Editing a minibinder against uroporphyrin-III C-methyltransferase

The target is uroporphyrin-III C-methyltransferase from Bacteroidales.

Target sequence: MTEIKLKRVYEDPENDDGFRVLVDRLWPRGMRKDHLKYDLWAKDITPSPNLRKWFHEDIKNRWDDFVAMYQKELDGADAVKDFIKKIESYNIVTLLYASREPVYNHANILKAYLEKVLGKM

Starting binder sequence: SRDEELKEAYRKRVARLEKRAQELDEEFEELHFRGLEILKEESGRLHDDFEPAVMDFEASNLPGSEEIQERLDKLEESIVGLFDKGGEYEEELQ

A model of the two together, with the target as the first chain:
Amino acid sequence: MTEIKLKRVYEDPENDDGFRVLVDRLWPRGMRKDHLKYDLWAKDITPSPNLRKWFHEDIKNRWDDFVAMYQKELDGADAVKDFIKKIESYNIVTLLYASREPVYNHANILKAYLEKVLGKM
Amino acid sequence: SRDEELKEAYRKRVARLEKRAQELDEEFEELHFRGLEILKEESGRLHDDFEPAVMDFEASNLPGSEEIQERLDKLEESIVGLFDKGGEYEEELQ
Repeated sequence: MTEIKLKRVYEDPENDDGFRVLVDRLWPRGMRKDHLKYDLWAKDITPSPNLRKWFHEDIKNRWDDFVAMYQKELDGADAVKDFIKKIESYNIVTLLYASREPVYNHANILKAYLEKVLGKM
Repeated sequence: SRDEELKEAYRKRVARLEKRAQELDEEFEELHFRGLEILKEESGRLHDDFEPAVMDFEASNLPGSEEIQERLDKLEESIVGLFDKGGEYEEELQ
């Protein structure tokens, strides 16, 4: 079963990162193009623009609702189905994100979601 | 002797040129460092201003705005190019 890991883009790449996927809508602040080692930039599985804007207006108070809303977006997304087909053949997939926030970030939600879906396969 | 006086004159002339060359090298290194700091600060600030602009625009769902989206995509590439330039300056400082 594919293992899903999280890593900030500013941390060093490691051999056991496996398939490296950037899961932010925007390119990471200050990151050189040739310094960020990634295999896929999966913009289309990030939160929708409206959800992203709404969440950023009040991150801590909106987290629980954001989790539920983002999960609902993932359930209905063809892009997520395509993404799962792409990654299911890898032993390790590392989701790369820029946020300094270790808890209130969408990559945590995405990791848990992918683990749930891949565990049912 | 005349030969010794001439040698000393050239030694002084060469020393003066060597000192000026060293001063220019030091000035160049300082300008590179300043340039690097400016690029890092300004490109970071531009990225910070760019993020809410993209967030707001994409959330607006304005019909017929594909040209604006294309310009924002190209601007993101330009901002990444500024990050790359900062890295080139760092390499030159070494």

All structures and binding effects here are model predictions, and experiments might show otherwise.

Swapping in G44E is predicted to leave binding about as strong as in the starting design. Binder Gly44, in the second helix, hydrogen-bonds through its backbone to target Arg29. Glutamate instead forms a salt bridge with that arginine and rests against it and target Gly30. The exchange appears to bring no net benefit, and glycine stays.

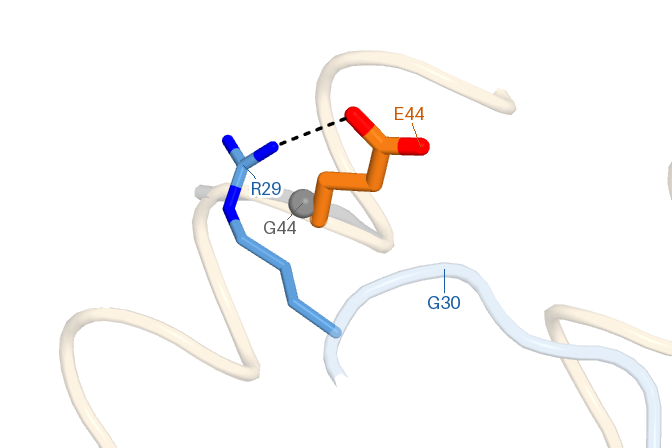
G44E beside target Arg29 and Gly30, with the old side chain gray, the new one orange and target residues blue. Throughout, dashed lines are the polar contacts of just the one model drawn; some don't hold up in repeat predictions, and the text doesn't count them.

Taken alone, the E76R mutant is expected to bind far less tightly than the starting design. Binder Glu76, in the third helix, forms a salt bridge with target Arg25, lies against Leu26 and Trp27, and hydrogen-bonds to the Trp27 backbone. With arginine, no reliable bound arrangement emerges. Two positive charges probably face each other where an ion pair stood.

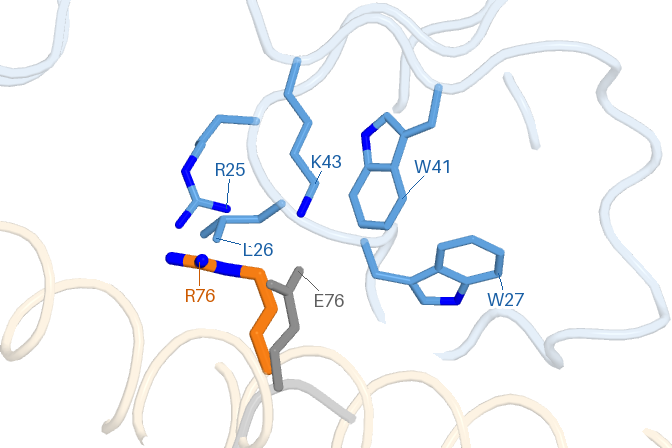
E76R laid onto the earlier design's pose, with target Arg25, Leu26, Trp27, Trp41 and Lys43.

In the G44K mutant, predicted recognition of the target roughly equals that of the starting design. Lysine gives up glycine's backbone hydrogen bond and touches target Arg29 and Gly30, bringing like charges close. Since opposite charges fare alike here, binder position 44 seems tolerant, perhaps because a flexible side chain can turn its charge toward water.

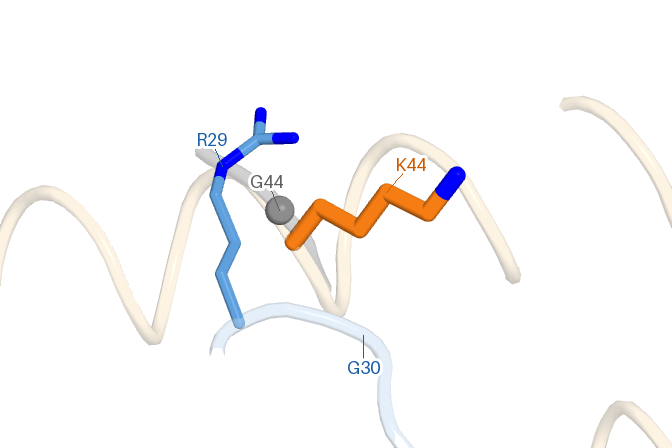
G44K beside target Arg29 and Gly30.

Introducing D84L is predicted to leave a far weaker binder. Binder Asp84, in the third helix, touches target Lys33 and hydrogen-bonds to its backbone, although it sits near the like charge of target Asp34. Leucine removes that repulsion, yet the mutant cannot be placed with confidence. The hydrogen bond, which a hydrocarbon side chain cannot make, likely matters more.

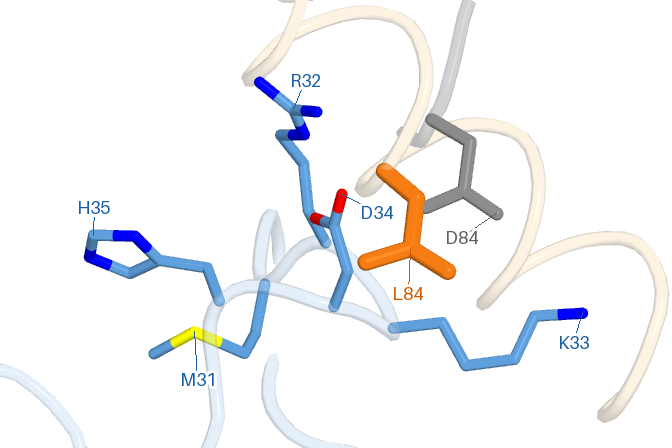
D84L laid onto the earlier design's pose, with target Met31 through His35.

On its own, H47Y is expected to give tighter binding than the starting design. Histidine and tyrosine at this second-helix position both hydrogen-bond to the backbone of target Trp27 and lean on target Arg29. Elsewhere, binder Glu76 loses its packing against target Trp27, and binder Glu91 its salt bridge with target Arg32. The contacts do not explain the gain, though the larger ring may fit the target loop better. This mutant becomes the best design so far.

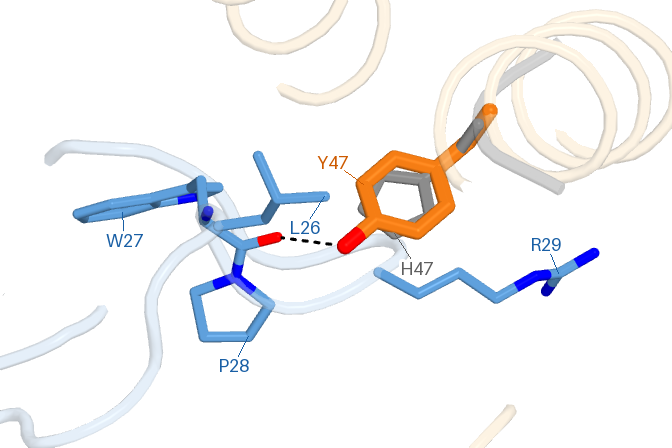
H47Y beside target Leu26, Trp27, Pro28 and Arg29.

In the mutant adding F50M, S60A and G86A, modelled recognition improves over the best design so far. Binder Phe50, in the second helix, only grazes target Leu26, whereas flexible methionine settles against it. Binder positions 60 and 86 make no lasting target contact before or after, though alanine generally favors helices. Binder Tyr47 now reaches target Pro28, and binder Asp73 and Glu91 pair with target Arg25 and Arg32, respectively. No single edit can take the credit, and all three are carried forward.

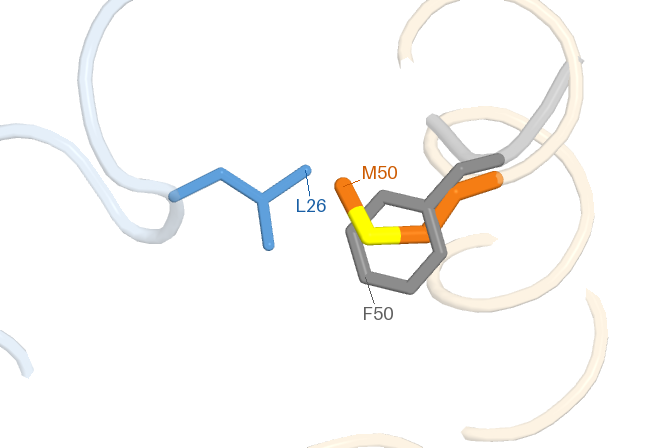
F50M beside target Leu26.

Swapping in Q69W is predicted to weaken binding. Glutamine and tryptophan at this third-helix position both merely brush target Arg25. However, binder Asp73 loses its salt bridge to that arginine, while binder Val54 and Met55 lose their packing against target Leu26 and Lys53, respectively. The bulky ring may unsettle its surroundings while adding little itself.

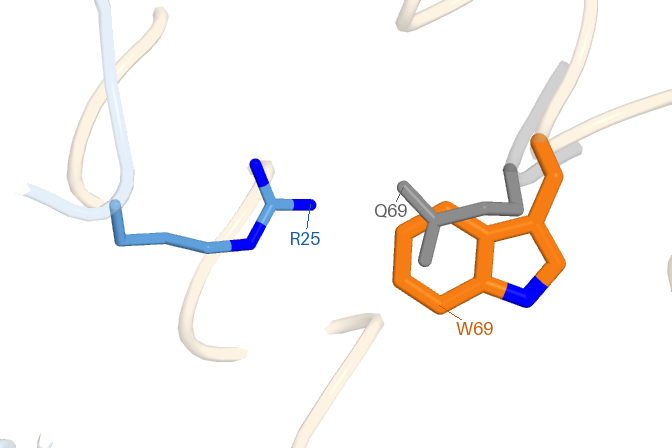
Q69W beside target Arg25.

Taken alone, the E58I mutant is expected to bind much less tightly than the best design so far. Binder Glu58, in the second helix, pairs with target Arg25 and rests on target Pro49. With isoleucine, the complex has no dependable geometry. A branched hydrocarbon could still touch proline but cannot balance an arginine, so the missing carboxylate is a likely cause.

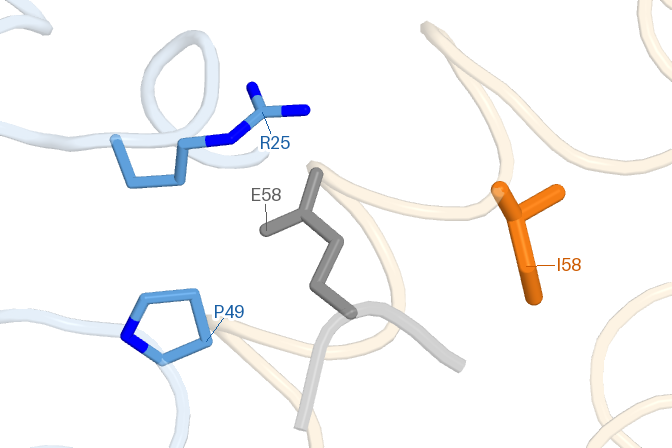
E58I laid onto the earlier design's pose, with target Arg25 and Pro49.

In the mutant combining Y47H, F83M and A86R, predicted recognition is far poorer, and the binder finds no convincing placement. Y47H undoes an earlier gain. F83M removes a third-helix ring that covers target Arg29, Gly30 and Met31, and A86R puts positive charge at a previously noncontacting position near this basic loop. Any of these could contribute, and their shares cannot be separated.

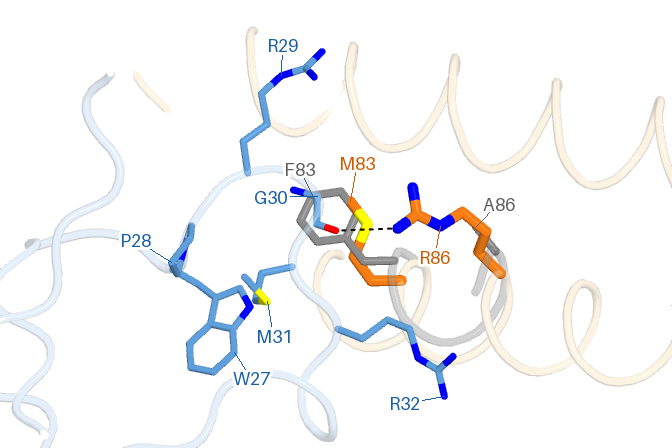
F83M and A86R with target Trp27 through Arg32.

Introducing E58Q, G87Q and E91R together is predicted to leave a far weaker binder, with no trustworthy bound structure. E58Q neutralizes a partner of target Arg25, and E91R reverses the charge of the third-helix partner of target Arg32. G87Q adds bulk where glycine only skimmed that same Arg32. Losing both salt bridges is a plausible explanation, although no edit is isolated.

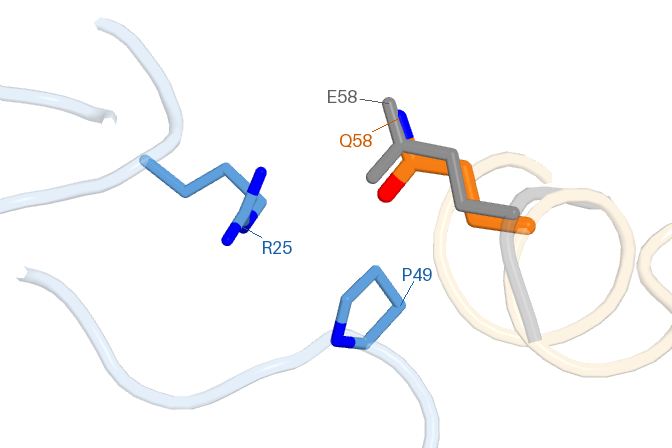
E58Q beside target Arg25 and Pro49.

Taken together, F83E, E88W and E91Y are expected to make binding much looser than in the best design so far. A carboxylate replaces the binder ring lying over target Arg29 to Met31, tyrosine replaces the acid paired with target Arg32, and tryptophan replaces binder Glu88, which scarcely reached that arginine. The resulting arrangement is too uncertain to read, but packing and charge pairing probably both suffer.

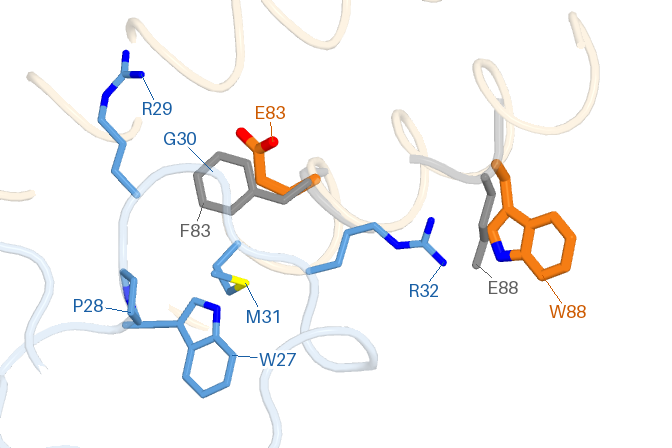
F83E and E88W with target Trp27 through Arg32.

In the F83S mutant, computed recognition is poorer than in the best design so far. Binder Phe83 spans target Arg29, Gly30 and Met31, while serine only grazes Gly30 and Arg32. Binder Met55 also shifts from target Lys53 to Arg25 and Leu26. Glycine leaves the target backbone accessible to a flat ring, and serine is presumably too small to cover it.

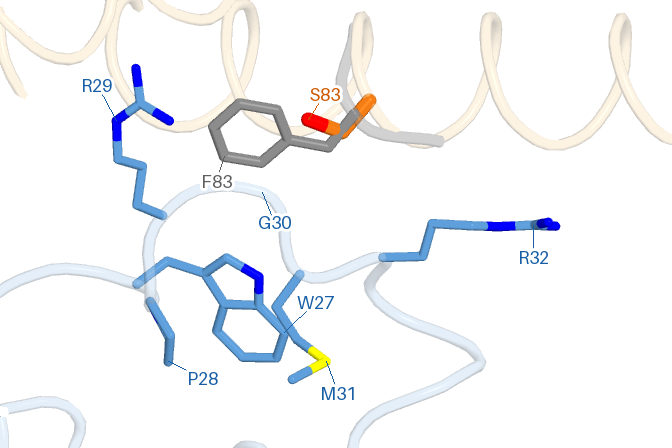
F83S with target Trp27 through Arg32.

Swapping in Y47H, D73N and F83W is predicted to leave a weaker binder. Binder His47 keeps the hydrogen bond to target Trp27 but loses target Pro28. Neutral Asn73, in the binder's third helix, gives up the salt bridge with target Arg25. Binder Trp83 still covers target Arg29 and Gly30, trading Met31 for Trp27. The first two edits could account for the decline, so tryptophan's own effect remains unknown.

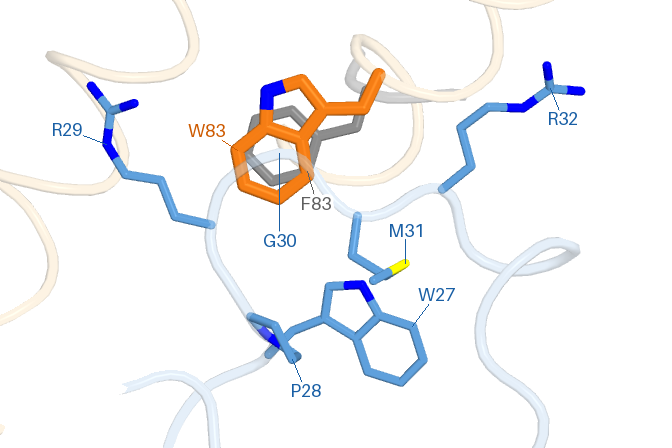
F83W with target Trp27 through Arg32.

Taken alone, the E51D mutant is expected to bind about as tightly as the best design so far. Either acid at this second-helix position touches target Leu26 and forms a salt bridge with target Arg52. The long arginine can probably accommodate a partner shorter by one methylene. Glutamate is retained.

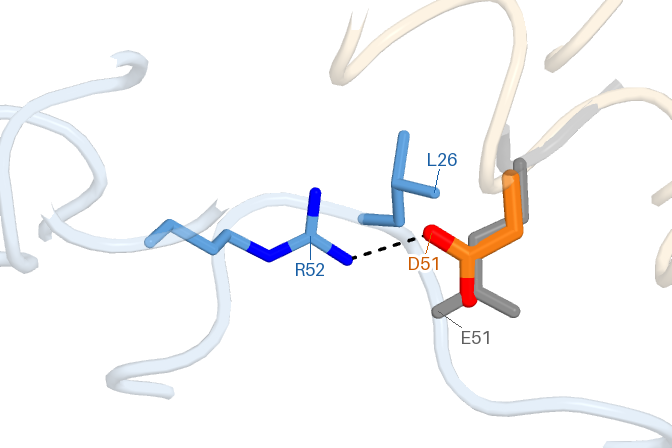
E51D beside target Leu26 and Arg52.

In the F83L mutant, predicted recognition falls below that of the best design so far. Leucine keeps the contact with target Gly30 but loses those with Arg29 and Met31. Alongside the serine result, this suggests that hydrophobicity alone is insufficient at binder position 83, and that the breadth of the aromatic ring matters.

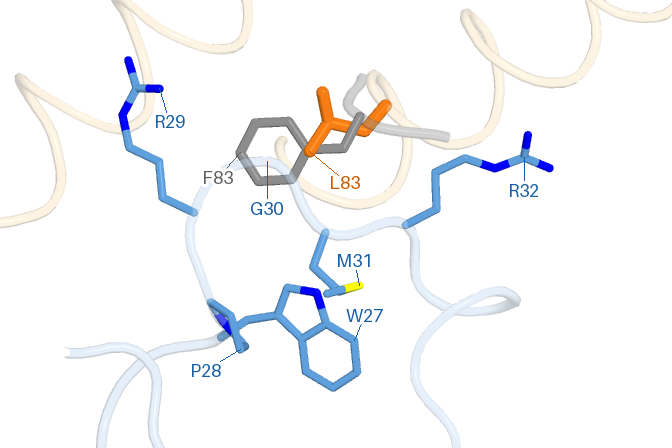
F83L with target Trp27 through Arg32.

Swapping in L39P is predicted to leave a far stronger binder. Position 39 lies in a binder loop, where neither leucine nor proline makes lasting contact with the target. The only contact change is that binder Met55 leaves target Lys53, which does not explain the gain. Proline restricts backbone rotation and may help hold the following helix in a favorable position, but that is conjecture. The edit is kept.

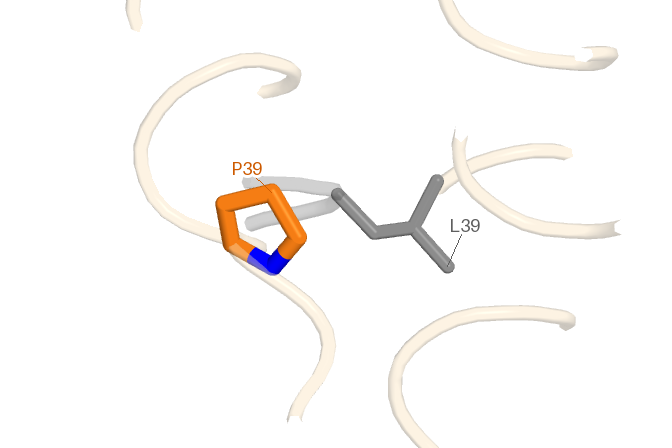
L39P, with no target residue close enough to be drawn.

The best design overall carries L39P, H47Y, F50M, S60A and G86A. It is predicted to bind far better than the starting design, and its interface is modelled with confidence.

Final binder sequence: SRDEELKEAYRKRVARLEKRAQELDEEFEELHFRGLEIPKEESGRLYDDMEPAVMDFEAANLPGSEEIQERLDKLEESIVGLFDKAGEYEEELQ

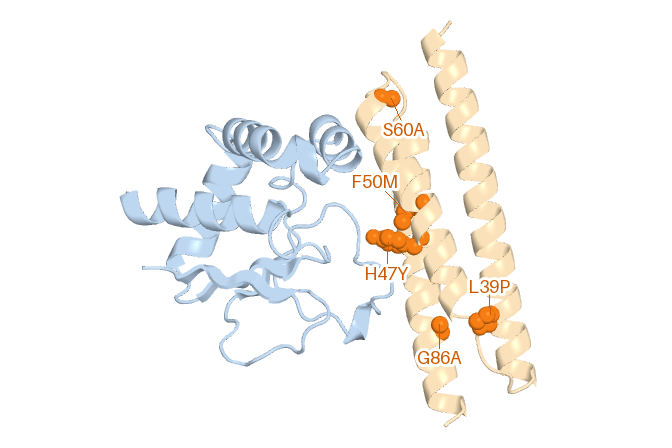
The whole final complex, with the target pale blue, the binder pale orange and side chains that differ from the start as orange spheres.

The predictions favor a binder that meets this basic surface with well-placed acids. Binder Glu58, Asp73 and Glu76 gather around target Arg25, with Glu58 also reaching target Arg52. Binder Asp48, Asp56 and Glu91 pair with target Arg29, Lys53 and Arg32, respectively. Hydrogen bonds to the target backbone also appear valuable, from binder Tyr47 and Glu76 to Trp27, and from binder Asp84 to Lys33.

Against the target loop from Leu26 to Met31, the predictions favor tyrosine over histidine at binder position 47, and phenylalanine over leucine or serine at 83. Binder Met50, Ala60 and Ala86 are supported only as a group, while Pro39 helps without steadily touching the target. Binder position 44 tolerates either charge, and position 51 either acid. The edits to avoid are charge reversal at binder position 76, hydrocarbon in place of the acids at 58 or 84, a smaller side chain at 83, and tryptophan at 69.